A tryptophan, bearing the largest of all the side chains, sits in a loop of our target, a bacterial DUF4304 domain-containing protein. Around it lie aromatic rings and several aspartates. What should a nanobody offer such a surface?

The target: MSPKLAIPPEVRAEVERKIAEFNRKHLRGRAAYTARFRGRYVYVGREVAYDSPAPIFRLTYNGAMDNWDFAIYKYTSERYDPDEWFFPGAGKVDGTVEGALQAGLMAYPI

The starting nanobody: QVQLVESGGGLVQAEGSLRLSCLVSGDIFSFVPVGWYRQAPGKQREFVARIASNGYTSYADSVRGRFTISKDNSKKTLYLQMGSLQPEDTAVYYCRLGWGDRYWGQGTQVTVSS

Every structure and every statement about binding here is a computer's prediction, and none comes from an assay. Numbering runs sequentially along each chain, with no antibody scheme. Each round makes substitutions in the reference, the best design so far, which for now is the starting nanobody. It has no reliably predicted position on the target.

## Round 1: CDR1

Do F31D and P33A weaken or strengthen predicted binding? They weaken it. The binder's CDR1 trades an aromatic ring for a negative charge and a rigid proline for alanine. Neither design settles into a trustworthy pose, so contacts cannot tell us why.

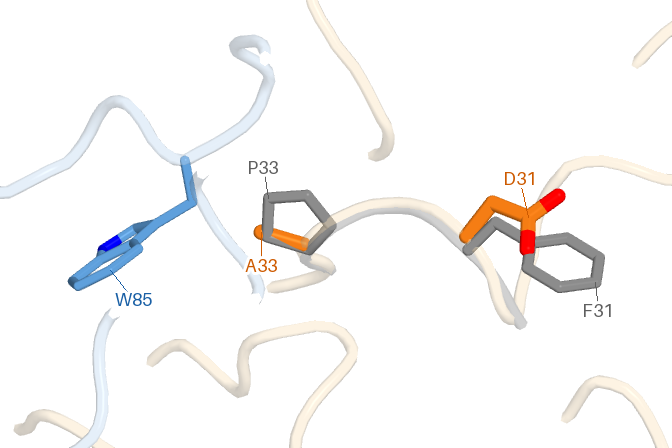
F31D and P33A near target W85, with the old binder overlaid on the new pose; in the close-ups, old side chains are gray, new ones orange and target residues blue. Only one of the repeated predictions is pictured each time, with dashes for its possible hydrogen bonds; the text follows the consensus of the predictions, so the two can differ.

## Round 2: CDR2 and CDR3

Does predicted binding survive S53N and W99I intact? No, it weakens. A small hydroxyl in CDR2 becomes an amide, and a broad ring in CDR3 becomes a branched aliphatic chain. The placement stays uncertain, and we keep the reference.

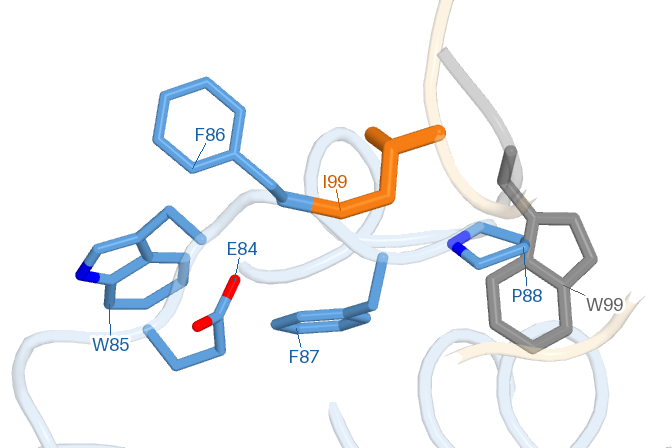
W99I with target E84, W85, F86, F87 and P88, the old binder overlaid on the new pose.

## Round 3: CDR2 and CDR3

Would you call A52K with G100Y a gain or a loss? Seemingly a loss, as modelled. Both put large side chains where the binder had little or none. Crowding is conceivable, but we have no dependable complex in which to check.

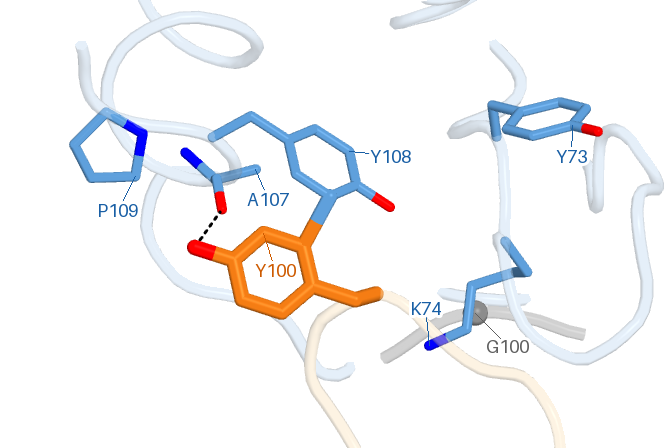
G100Y with target Y73, K74, A107, Y108 and P109, the old binder overlaid on the new pose.

## Round 4: CDR3

Do D101I and R102H weaken or strengthen binding? The prediction is that they weaken it. Adjacent, opposite charges in CDR3 give way to a hydrophobic chain and a mostly neutral ring. With the pose unresolved, the cause is open.

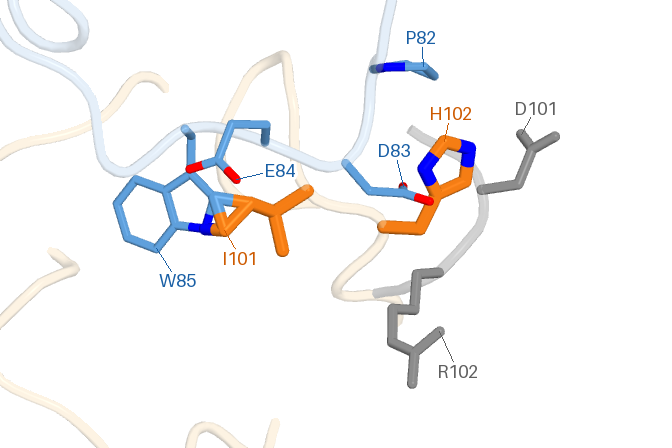
D101I and R102H with target P82, D83, E84 and W85.

## Round 5: CDR2 and CDR3

Does binding come through S53G and R96L intact? No, it is predicted to weaken. The binder sheds a side chain in CDR2 and a positive charge at the base of CDR3. It still finds no convincing seat, and we cannot divide the blame.

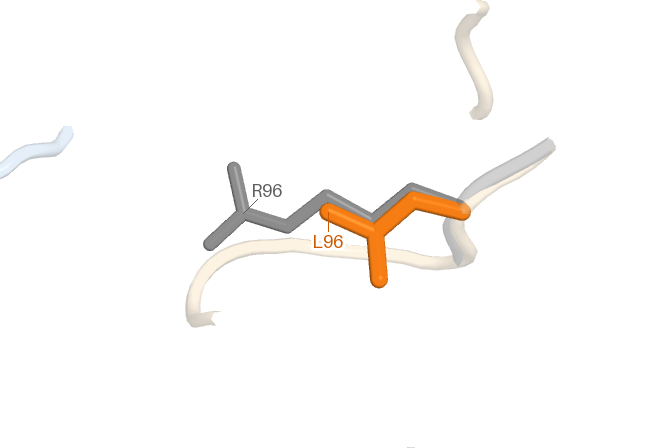
R96L, the old binder overlaid on the new pose, with no target residue near enough to draw.

## Round 6: CDR3

Is R96K with G98S a gain or a loss, in your view? A predicted loss. Lysine keeps the charge, and serine adds only a small side chain, though it restricts the backbone more than glycine. These look mild, and no reliable contacts explain the decline.

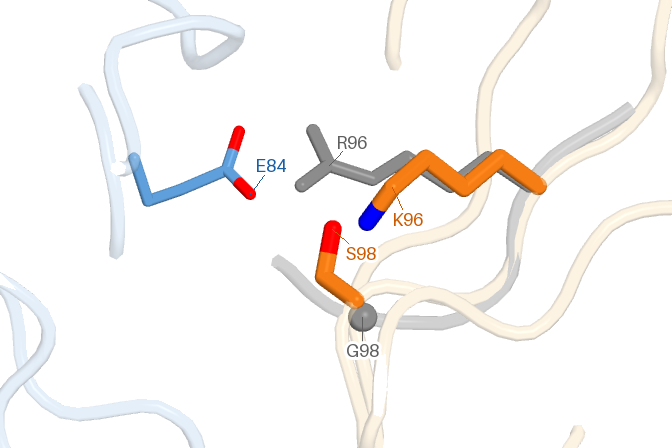
R96K and G98S with target E84, the old binder overlaid on the new pose.

## Round 7: CDR1 and CDR2

Do I28D and Y56Q weaken or strengthen modelled binding? They weaken it. Each replaces hydrophobic or aromatic surface with a polar group. The complex remains undefined, and the starting nanobody remains our reference.

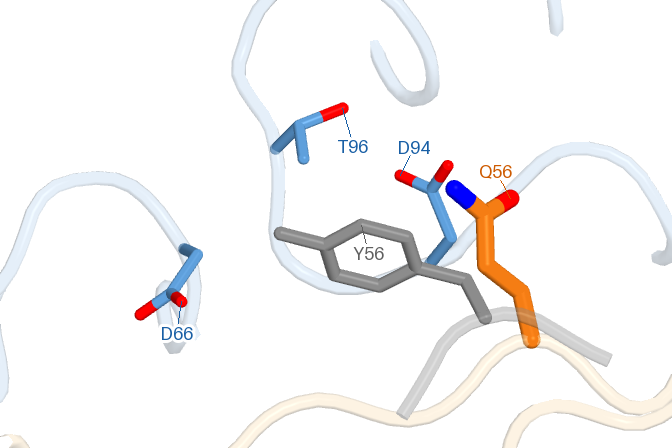
Y56Q with target D66, D94 and T96.

## Round 8: CDR2 and CDR3

Does predicted binding survive Y56R and W99F intact? Yes, and it improves greatly. Where there was no credible pose, we now have an interface to read. The binder's R56, in CDR2, lies against target D94 and T96. Its F99, in CDR3, rests against target D69 and F70 on a strand and W85, our loop tryptophan.

Why might these suit? Arginine brings positive charge near an aspartate, although the modelled contact is packing and no salt bridge appears. Phenylalanine offers a compact ring to aromatic neighbours, perhaps fitting better than bulkier tryptophan or the isoleucine of round 2. The two substitutions share the credit, and both enter the reference.

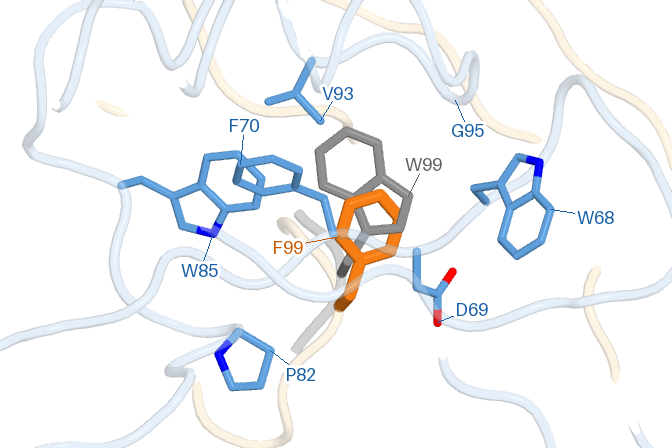
W99F with target W68, D69, F70, P82, W85, V93 and G95.

## Round 9: CDR1 and CDR2

Would you judge F31I with S58T a gain or a loss? Seemingly a gain, by the prediction. In CDR1, F31 lay against target F86, whereas I31 only brushes target W85 and the helical A90 and G91. In CDR2, S58 merely grazed target D66 and N67. T58 presses against both and hydrogen-bonds to the backbone of D66.

Threonine keeps serine's hydroxyl and adds a methyl group, which may fill space and orient that hydroxyl. This is the likelier source of the gain, though it is not tested alone. We carry both forward.

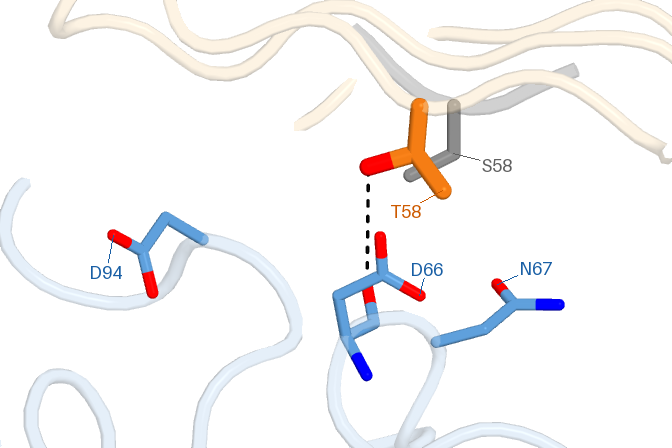
S58T with target D66, N67 and D94.

## Round 10: CDR1 and CDR3

Do I28T and R102N weaken or strengthen predicted binding? They weaken it greatly, and the pose is no longer credible. In the reference, binder I28 leans on target W85, while R102 lies against target D83 and hydrogen-bonds to it through its own backbone.

Threonine offers a ring less hydrophobic surface. Asparagine could still make a backbone bond, so any cost there probably comes from losing arginine's length or its charge beside the aspartate. Either substitution could be responsible, and neither is kept.

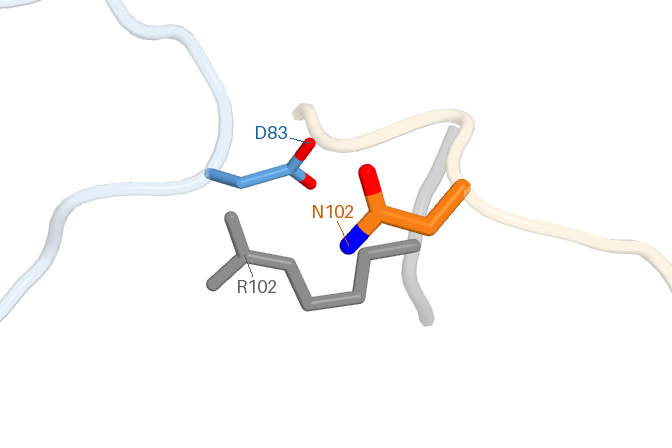
R102N with target D83, the variant overlaid on the reference pose.

## Round 11: CDR3

Does binding survive G100T and Y103I intact? No, it is predicted to weaken sharply, with no dependable pose left. In the reference, binder G100 makes a backbone-to-backbone hydrogen bond with target P82, and Y103 rests against target D83.

Glycine allows close approach and backbone angles that branched threonine resists, which may matter for that bond. Isoleucine, meanwhile, lacks tyrosine's flat face. We cannot separate the two, and the reference stands.

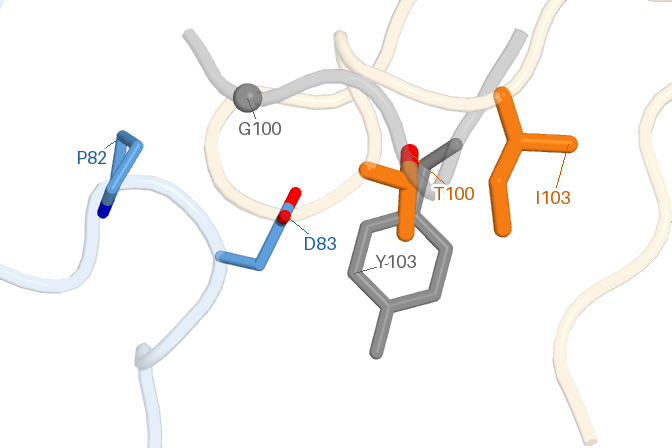
G100T and Y103I with target P82 and D83, the variant overlaid on the reference pose.

## Round 12: CDR2 and CDR3

Is S53R with D101E a gain or a loss, do you think? A computed loss. Binder S53 hydrogen-bonds to the backbone of target G91, while R53 just lies against that residue. At binder position 101, glutamate skims target D83 as lightly as aspartate did.

The visible change is thus at 53, where a long charged chain may be awkward against the target's helix. We keep the reference.

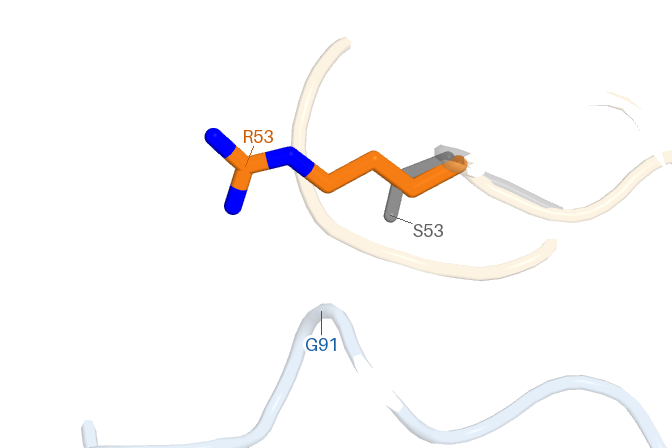
S53R with target G91.

## Round 13: CDR2

Do R56Y and T58S weaken or strengthen binding? They weaken it greatly in the prediction. Both restore starting residues. The binder's Y56 gives up arginine's contacts with target D94 and T96, turning to lie against target D66 and hydrogen-bond to it. S58 loses threonine's bond to the D66 backbone and only grazes D66 and N67.

Notice that a new hydrogen bond does not rescue the design. Position 58 changed as well, so we infer only that R56 and T58 together cover this acidic patch better. Both stay.

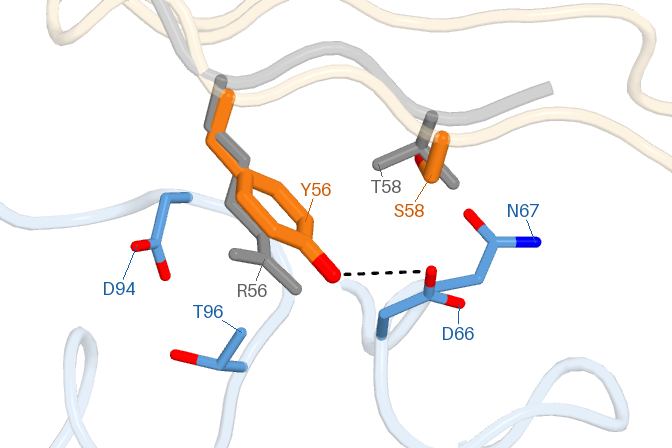
R56Y and T58S with target D66, N67, D94 and T96.

## Round 14: CDR2 and CDR3

Does predicted binding survive S53G and D101E intact? Yes, and it improves. Binder G53 loses serine's hydrogen bond to target G91 and makes no lasting contact. E101 now bonds through its backbone to target D83, which D101 only skimmed. Elsewhere, binder I28 leaves target W85.

Compare round 12, which differs only in having arginine at 53: with E101 present, glycine is the better choice. Perhaps removing bulk lets the binder settle so that CDR3 can make its new bond. Whether glycine alone beats serine is untested, and it accompanied a loss in round 5. Both substitutions join the reference.

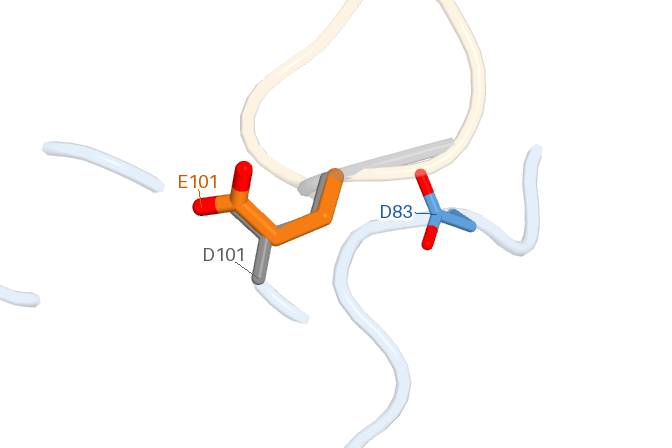
D101E with target D83.

## Round 15: CDR1 and CDR2

Would you call V32P with R50H a gain or a loss? Seemingly a large loss, with the predicted pose becoming unreliable. In the reference, binder V32 sits against target W85, and R50 hydrogen-bonds to target N67.

Proline next to the existing P33 may distort CDR1, and histidine may be too short to reach N67. Either could undo the interface, so the reference is unchanged.

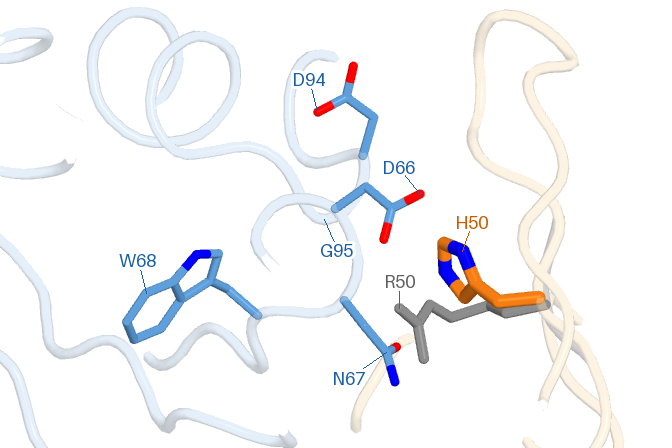
R50H with target D66, N67, W68, D94 and G95, the variant overlaid on the reference pose.

## Round 16: CDR2 and CDR3

Do R56W and F99T weaken or strengthen modelled binding? They weaken it greatly. Binder W56 makes only glancing contact with target D66 and D94, where arginine lay along D94 and T96. T99 still meets target D69 and gains a hydrogen bond to the F70 backbone, but loses the ring's packing with F70 and W85. Elsewhere, binder R96 gains a salt bridge with target D69, and T58 slips off target N67.

The new polar bonds apparently cannot repay the lost packing, though we cannot say which substitution costs more. Neither is kept.

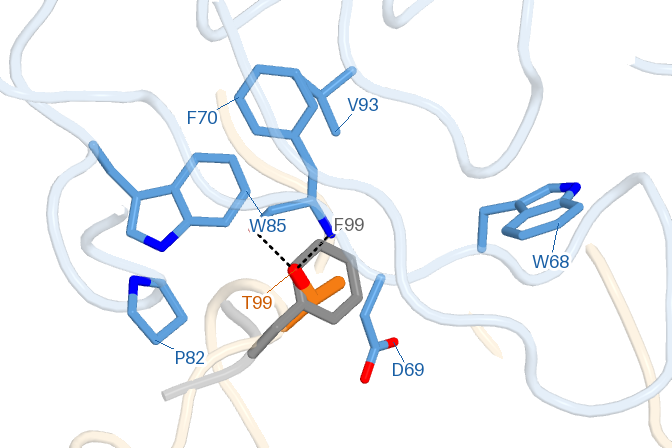
F99T with target W68, D69, F70, P82, W85 and V93.

## What does this target want?

The best design comes from round 14 and carries F31I, S53G, Y56R, S58T, W99F and D101E. It has a confidently modelled interface and is predicted to bind far better than the start.

Its sequence: QVQLVESGGGLVQAEGSLRLSCLVSGDIFSIVPVGWYRQAPGKQREFVARIAGNGRTTYADSVRGRFTISKDNSKKTLYLQMGSLQPEDTAVYYCRLGFGERYWGQGTQVTVSS

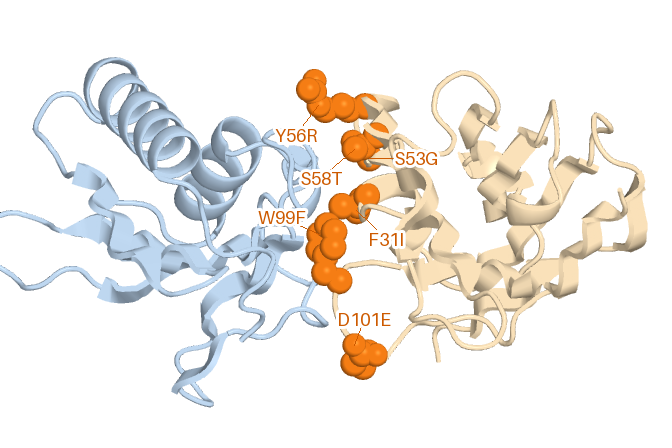
The final complex, with the target pale blue, the binder pale orange and side chains that differ from the start as orange spheres.

Remembering that substitutions came in pairs, what do the predictions favor? Around target W85, they favor hydrophobic side chains. Binder F99 spans D69, F70 and W85, while V32 and P33 meet W85 from CDR1, with P33 also reaching V93. Binder I28 and I31 extend the cover to target F86 and A90.

Along the target's acidic loops, they favor arginines and small polar groups. Binder R56 lies on D94 and T96, with A52 against D94 and N54 hydrogen-bonded to it. T58 bonds to the D66 backbone, and R50 bonds to N67, which framework F47 also touches. At target P82 and D83, they favor a close CDR3 backbone, with hydrogen bonds from G100, E101 and R102 and arginine's side chain alongside D83.

The predictions discourage bulk at binder positions 53 and 100, aromatic rings at 56, proline at 32, and shortening the arginines at 50 and 102. They also discourage trading hydrophobic side chains at 28 and 99 for polar ones, even when the trade brings a new hydrogen bond.